How can a small helical protein settle against a surface where oily side chains lie among charged ones? This site on the molybdopterin synthase catalytic subunit posed that problem, mixing aromatic rings, methionine and proline with arginines and glutamates. Covering nonpolar groups is generally favorable, but any polar group that loses its water in the process needs a new partner.

Target sequence: MSVELVNGPFDPWARLARAQANLTSQTQCGACAVFVGSMRDFNEGDAVNDMTLEHYPGMTERALSRIVAEAEERWPLGEALIAHRVGPITPGESIVLTAVWSAHREAAFAACRYLIEELKHRAPFWKKETLTAGGTRWVTRNTPAGDGTDQSAGASS

Starting binder sequence: SKEKEKALKDADYHHKVILELAEEQLEIIKKQKISGKEKAEKIKKLARFVKERTTATLAFRRPN

Here is the predicted structure of the unmutated complex.
């Protein structure tokens, strides 16, 4: 329940609402921290048409579940969730939702941050971008920063 | 630069994570109740997956 891979467009807000409605834990959670990551229409100064996230089924779920379990061990959480898209994605579409419920905000913020930072480091996604100028680019870093500062294999310093 | 050094450390960590996950996946495949041919195909796909991810990670380390 705490990890879902989505093979097509998903609405992170509807997914969040569903998770809230299905909480079976105590109702004393006073905090919910949420991160939603979306695809930008640019990377490294280039306009980007789309990207494709590849993964190895089973392996990905284990990696993400391990991250959730670690967060649940480190902080007193009511519930924690990762929903992550795979496959082709276009600009503006949601890629990832992380959500944490806890009694108090400090644990919620800390655990939510942990989920997103760890999955960027440890989730075995492979990303390919299709540029508006034409051609394709395999992103050489599949890391938590994923922000493109050192992502292009062709970029030089 | 400190930014390049950090990126290399992140790539090394990611590489280790991929290898650990792959070793676990290999053990899962070995224990499956499937034919030897099916096991061979899954192992081939796993090896390709590892090569692609680790090669891309290591390519980040190469000078431009």
């Amino acid at each position: 329940m705490s990890v879902e891979l989505v093979n097509g467009p998903f609405d992170p807000w509807a997914r969040l609402a569903r998770a809230q409605a299905n909480l079976t834990s105590q109702t004393q959670c006073g905090a919910c921290a949420v991160f939603v990551g979306s695809m930008r229409d640019f990377n490294e100064g280039d306009a980007v048409n789309d990207m494709t996230l590849e993964h190895y089924p089973g392996m990905t779920e284990r990696a993400l579940s391990r991250i959730v379990a670690e967060a649940e061990e480190r902080w007193p959480l009511g519930e924690a969730l990762i929903a992550h898209r795979v496959g082709p994605i276009t600009p503006g579409e949601s890629i990832v939702l992380t959500a944490v419920w806890s009694a108090h905000r400090e644990a919620a913020f800390a655990a939510c941050r942990y989920l997103i930072e760890e999955l960027k480091h440890r989730a075995p996604f492979w990303k390919k971008e299709t540029l508006t100028a034409g051609g394709t680019r395999w992103v050489t870093r599949n890391t938590p920063a994923g922000d493109g500062t050192d992502q292009s294999a062709g970029a030089s310093s | 630069s400190k930014e390049k050094e950090k990126a290399l450390k992140d790539a090394d960590y990611h590489h280790k994570v991929i290898l650990e996950l792959a070793e676990e996946q290999l053990e899962i495949i070995k224990k499956q109740k499937i034919s030897g041919k099916e096991k061979a195909e899954k192992i081939k796909k796993l090896a390709r997956f590892v090569k692609e991810r680790t090669t891309a990670t290591l390519a980040f380390r190469r000078p431009n």

The binder had 64 residues and two helices. The first ran past target residues H121 to P124 and reached R62 and R66, while the second lay against the target's Y56 and W126. All structures and binding outcomes described here were computed, and none was checked by experiment.

The first design swapped L to V at position 21 and was predicted to bind worse than the start. In the first helix, leucine had nestled against the target's M59, A63 and P124, with a backbone hydrogen bond to R62. The variant could not be placed reliably, so its contacts were unknown. Valine is shorter and less suited to a helix, and either property may have mattered.

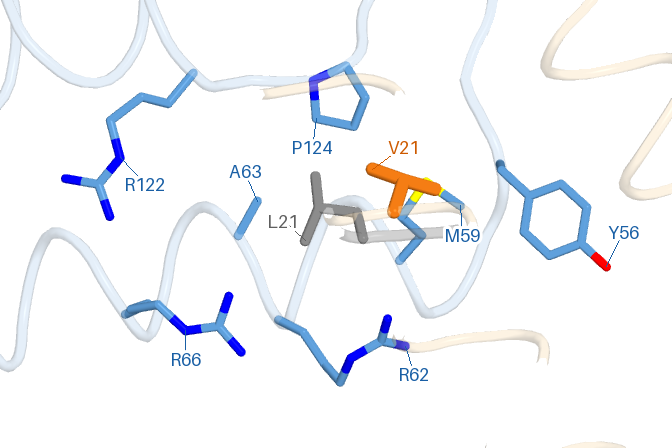
L to V at position 21, overlaid on the earlier pose, with the old side chain gray, the new one orange and target residues including M59, A63 and P124 blue. Throughout, dashed lines are the polar contacts of just the one model drawn; some don't hold up in repeat predictions, and the text doesn't count them.

Swapping T to S at position 57 left the prediction about the same. Neither residue kept a lasting contact with the target from this spot in the second helix, so threonine's extra methyl group seemed dispensable.

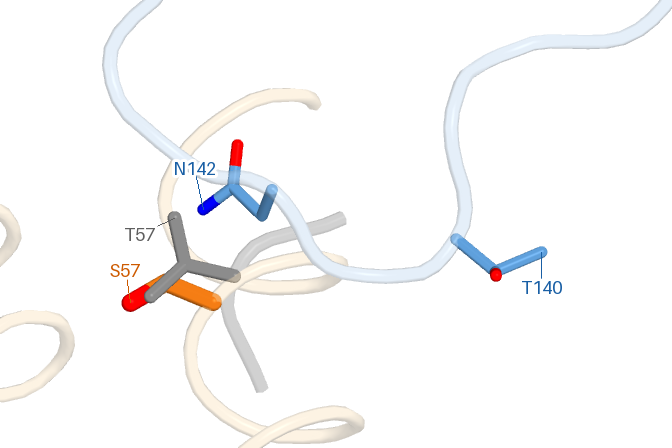
T to S at position 57, with target residues T140 and N142.

The calculation was indifferent to D to E at position 10. Aspartate in the first helix had formed a salt bridge with the target's R141, whereas the longer glutamate only grazed H121 and P144. That ion pair was probably worth little, as is common where water competes for both charges.

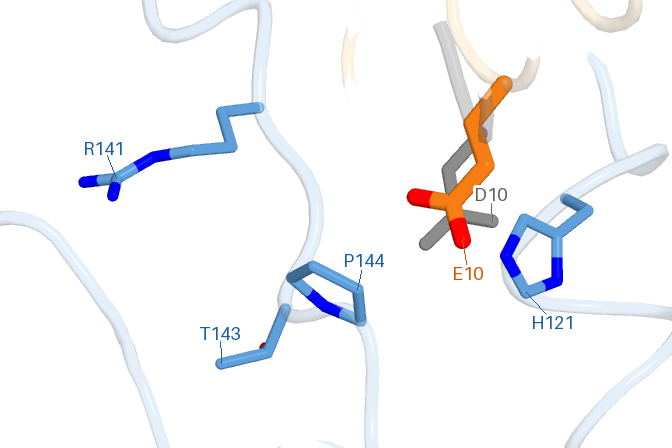
D to E at position 10, with the target's H121, R141 and P144.

A design with P to R at position 63 was predicted to bind better. Neither residue, at the end of the second helix, held steadily to the target. Elsewhere, binder K42 gained a backbone hydrogen bond to target Y56, and binder F60 came to rest on target T140. Proline lacks the amide hydrogen that helices use, so replacing it may have steadied the helix, though the contacts gave no direct explanation. This became the best design so far.

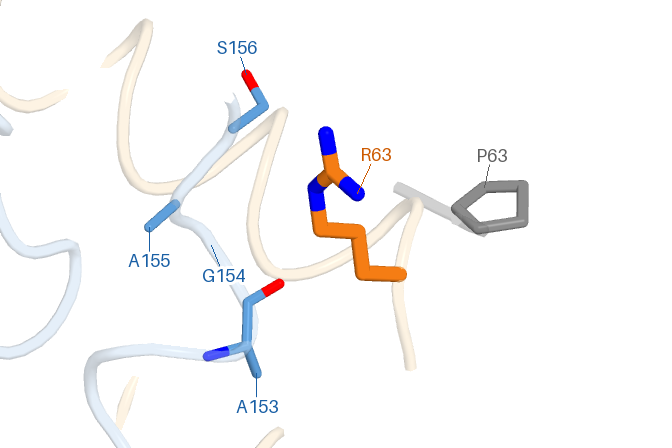
P to R at position 63, with target residues A153 to S156.

On that background, R to A at position 53 was strongly favored by the calculation. This second-helix arginine had paired with target E54 in the start, but by now it only leaned on W126, as alanine also did. The binder shifted: its H14 traded a hydrogen bond to the backbone of target H121 for bonds to the backbone of A123 and F125, its F49 reached W126, and its F60 left T140. Removing a bulky side chain plausibly let both helices seat more snugly. The swap was carried forward alongside R63.

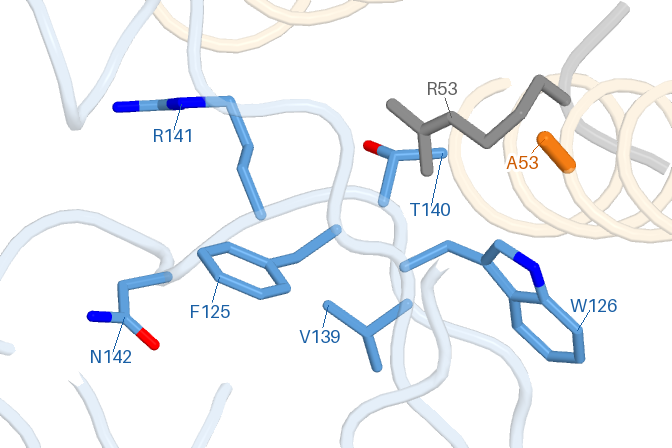
R to A at position 53, with target residues including F125, W126 and T140.

Changing A to Q at position 7 made no appreciable difference against the new best design so far. Alanine had brushed the target's R141 and glutamine brushed T149, suggesting that this early part of the first helix lay at the fringe of the interface.

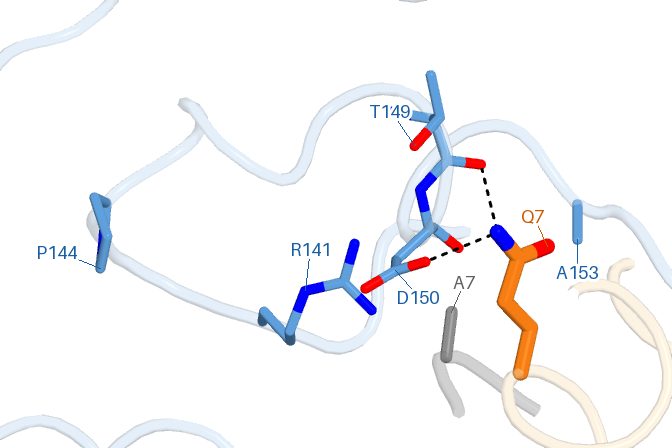
A to Q at position 7, with the target's R141, P144 and T149.

With K to L at position 45, predicted binding stayed level. Both side chains made only glancing contact with target Y56 from the second helix, so the more hydrophobic residue apparently found little extra surface to cover.

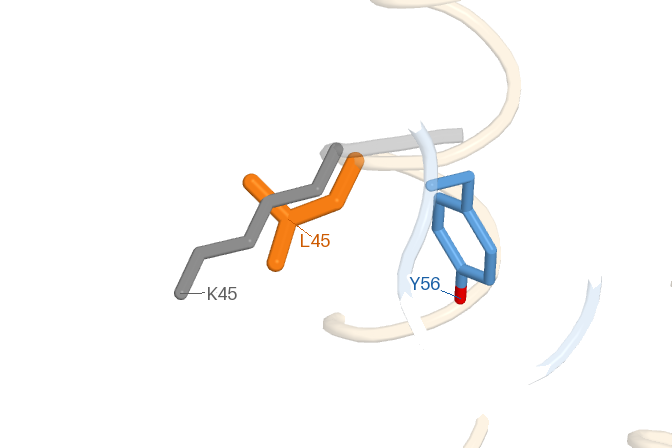
K to L at position 45, with target residue Y56.

The swap of H to V at position 14 was predicted to destabilize the complex. Histidine had hydrogen-bonded to the target backbone at A123, F125 and T140, while valine simply rested against H121. Binder A11 picked up contact with target T140, and binder Y13 lost contact with target R122. Valine's side chain cannot form hydrogen bonds, and the new packing evidently did not make up for them. Histidine stayed.

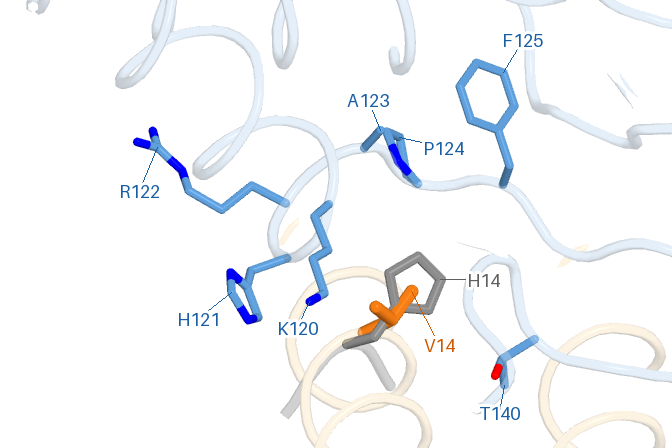
H to V at position 14, with target residues including H121, A123, F125 and T140.

A design carrying A to S at position 53 ranked about even with the best design so far. Serine sat against target W126 just as alanine had. Taken with the arginine result, this suggested that small size mattered more here than strictly nonpolar character. Alanine was retained.

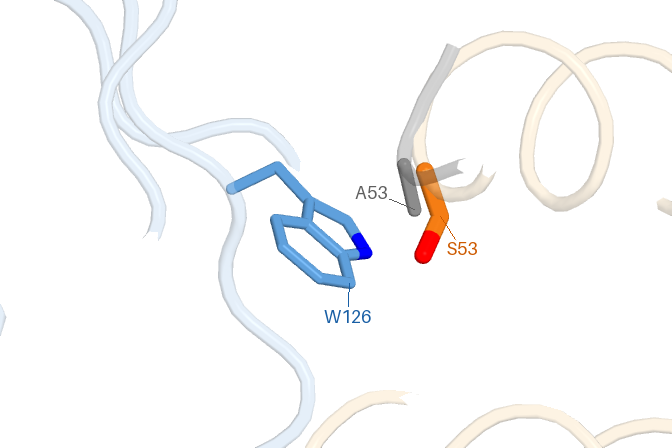
A to S at position 53, with target residue W126.

Two swaps together, A to W at position 7 and K to I at position 42, were disfavored by the calculation. Tryptophan merely skimmed target A145, where alanine had skimmed R141. In the second helix, the backbone hydrogen bond from position 42 to target Y56 gave way to a faint touch. Either that loss or a large ring with little to cover could have been responsible, and neither swap was kept.

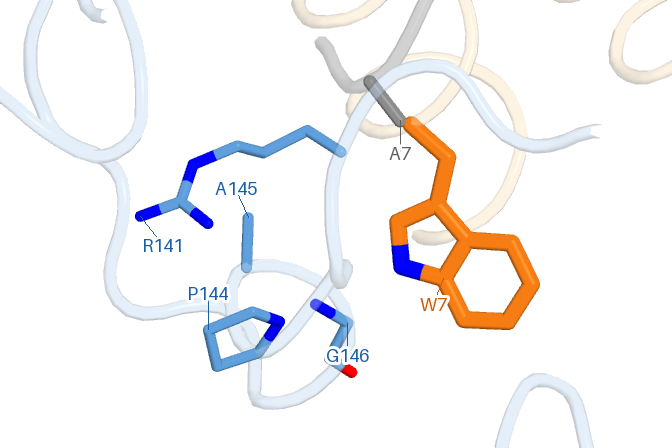
A to W at position 7, with the target's R141, P144 and A145.

Combining A to P at position 7 with F to L at position 49 gave a design predicted to bind worse. Proline had no persistent target contact. Phenylalanine in the second helix had lain against the target's H55, Y56 and W126; leucine kept these neighbors and added M59 as the binder moved and its K45 met Y56. The contacts alone did not explain the decline. Proline may have disturbed the first helix, or leucine may have fitted the surrounding rings less well.

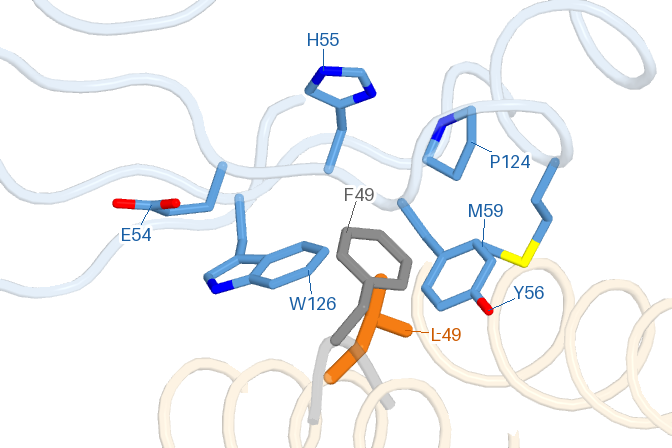
F to L at position 49, with target residues including H55, Y56, M59 and W126.

Predicted binding hardly moved with D to L at position 10. In the best design so far, aspartate lay against target H121, and leucine did likewise, with binder H14 also gaining contact there. Since aspartate, glutamate and leucine had all been tolerated, this position did not appear to need a charge.

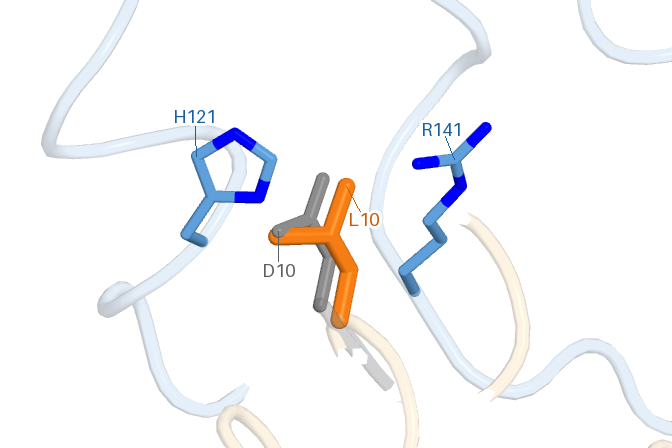
D to L at position 10, with target residues H121 and R141.

Pairing E to G at position 52 with T to R at position 55 was predicted to stabilize the complex. Both lay in the second helix. Glycine kept little of glutamate's contact with target W126, but arginine reached W138, whereas threonine had lacked a regular partner. Binder H14, K45 and F49 also gained packing against target N142, Y56 and E54, respectively.

Arginine's long chain and flat, charged tip suit a tryptophan ring. Removing the glutamate, which had sat near the like charge of target E54 in the start, may also have eased repulsion. Neither swap was tested alone, so the credit could not be divided, and both entered the best design so far.

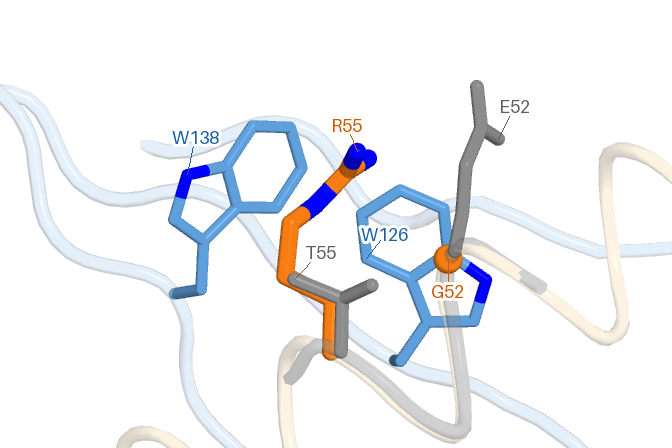
E to G at position 52 and T to R at position 55, with target residues W126 and W138.

The combination of E to K at position 3 and K to Y at position 45 was neither favored nor disfavored. The first swap removed a negative charge near target D150, though lysine found no stable partner. Tyrosine kept the contact with target Y56, added P57 and hydrogen-bonded to the backbone of H55. These attractive-looking changes brought no net predicted gain and were not carried forward.

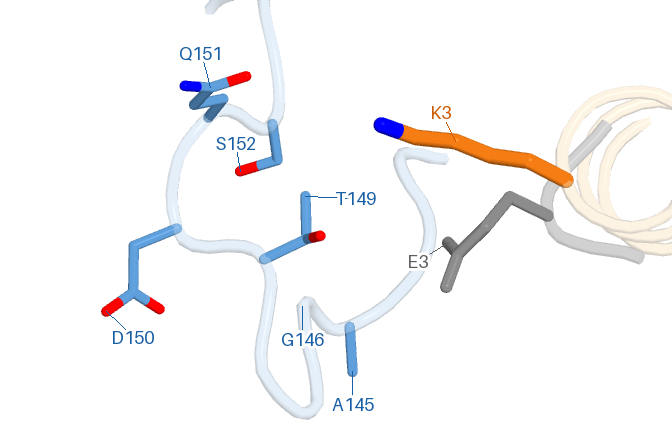
E to K at position 3, with target residues including T149, D150 and Q151.

Exchanging S to G at position 1 produced essentially the same prediction. Neither residue engaged the target from the binder's free end. Farther along, binder D10 gained a salt bridge with target R141, while binder H14 exchanged its F125 hydrogen bond and N142 packing for contact with R122 and T140. These differences may have offset one another, and serine remained.

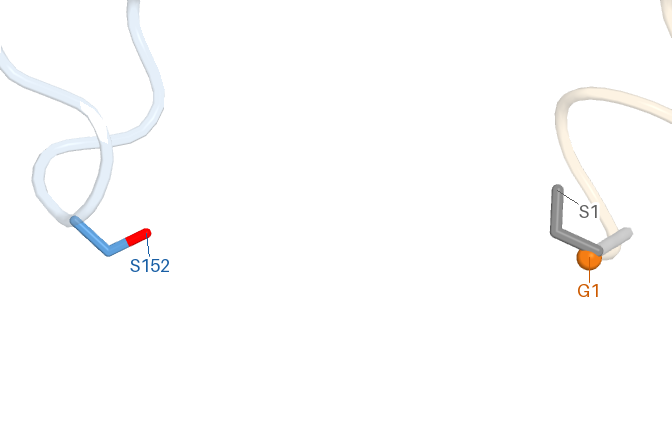
S to G at position 1, with target residue S152.

A design with L to Y at position 21 was predicted to bind far worse. Leucine had fitted against the target's M59, A63 and P124. Tyrosine kept only M59 of these, lying instead against Y56 and hydrogen-bonding to the backbone of P57. The backbone bond to target R62 disappeared, as did the packing of binder H14 on N142 and binder K45 on Y56. With the smaller valine also disfavored, this patch seemed to select for leucine's size and shape.

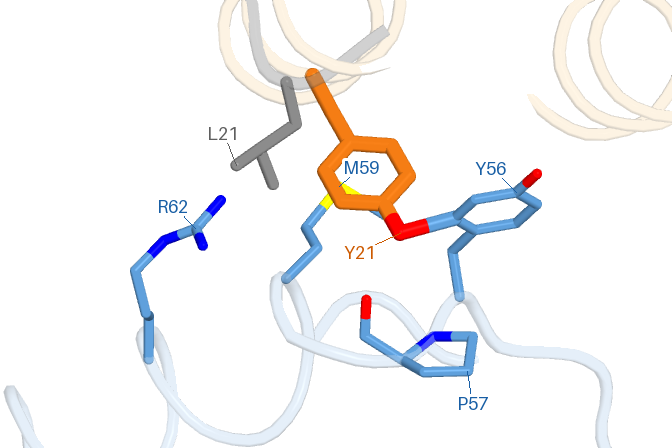
L to Y at position 21, with the old binder overlaid on the new pose and target residues Y56, P57, M59 and R62.

The calculation disfavored I to Y at position 18 together with G to Y at position 52. Isoleucine in the first helix had covered target P124; tyrosine added M59 and W126, including a hydrogen bond to the latter. The tyrosine at position 52 lacked even glycine's light touch on W126. As the binder shifted, its H14 gained contact with target H121 and R122 but lost its bond to F125. Its R55 left W138, and its R63 moved away from the like charge of R137. Added bulk at either position may have displaced more useful contacts than it supplied, and the pair was dropped.

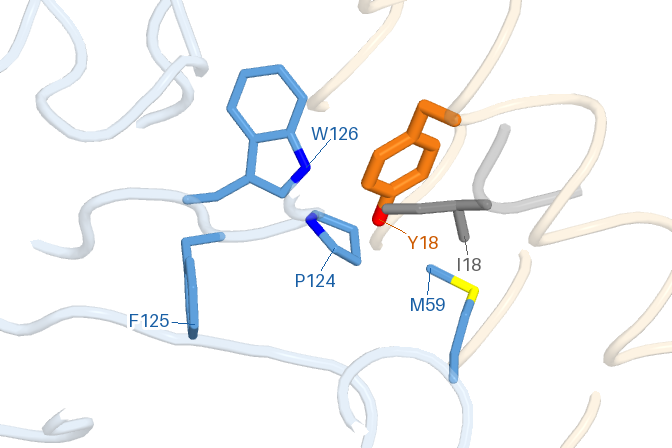
I to Y at position 18, with target residues M59, P124, F125 and W126.

Swapping F to I at position 49 was predicted to destabilize the complex severely. Phenylalanine had spanned the target's E54, H55, Y56, M59 and W126, with a backbone hydrogen bond to W126. Isoleucine retained only the packing against H55, Y56 and W126. Binder H14 also lost its F125 bond and N142 packing. A new salt bridge from binder R48 to target E54 did not compensate, nor did the separation of binder R63 from target R137. A broad, flat ring probably filled this space in a way that a compact, branched side chain could not.

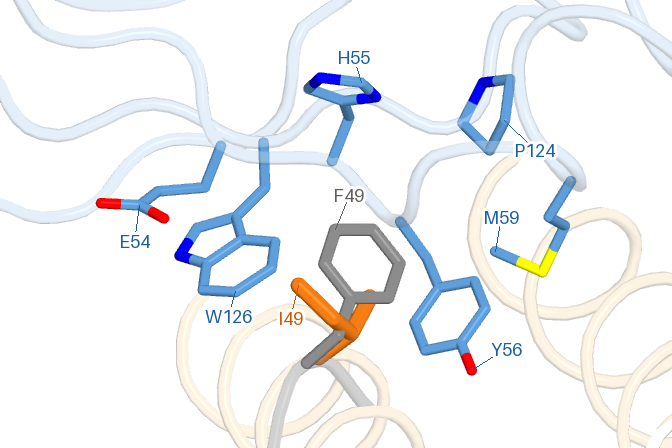
F to I at position 49, with target residues including E54, H55, Y56, M59 and W126.

The best design overall combined E to G at position 52, R to A at position 53, T to R at position 55 and P to R at position 63. It was predicted to bind far better than the start, and its interface was modelled with confidence. In this complex, binder R63 formed a salt bridge with target E44 and a hydrogen bond to the backbone of W138, while lying against R137 despite their shared charge.

Final binder sequence: SKEKEKALKDADYHHKVILELAEEQLEIIKKQKISGKEKAEKIKKLARFVKGATRATLAFRRRN

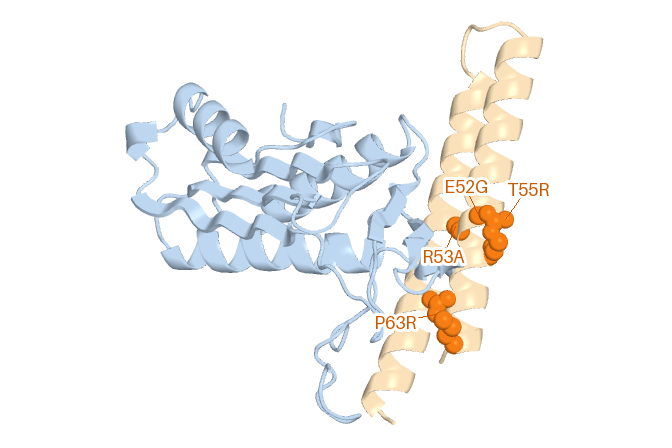
The whole final complex, with the target pale blue, the binder pale orange and side chains that differ from the start as orange spheres.

For this target, the predictions favored a closely fitted nonpolar center: leucine at binder position 21 against target M59, A63 and P124, isoleucine at 18 over P124, and phenylalanine at 49 among H55, Y56 and W126. Beside it, they favored histidine at binder position 14, able to hydrogen-bond to the target backbone, and a small residue such as alanine or serine at 53, facing W126. Arginine was preferred to proline at 63, and glycine at 52 with arginine at 55 was favored as a pair. Binder E24 formed salt bridges with target R62 and R66, and binder Q25 and L46 covered Y56, although these positions were never varied.

The predictions argued against valine or tyrosine at binder position 21, isoleucine in place of the ring at 49, valine at 14 and a long arginine at 53. Tyrosines at 18 and 52 were disfavored together, as were the pairs containing tryptophan or proline at 7. The swaps tried at 1, 3, 10, 45 and 57 offered no gain. Above all, the predictions favored preserving the central fit and the hydrogen bonds to the target backbone, since new contacts gained at their expense did not improve computed binding.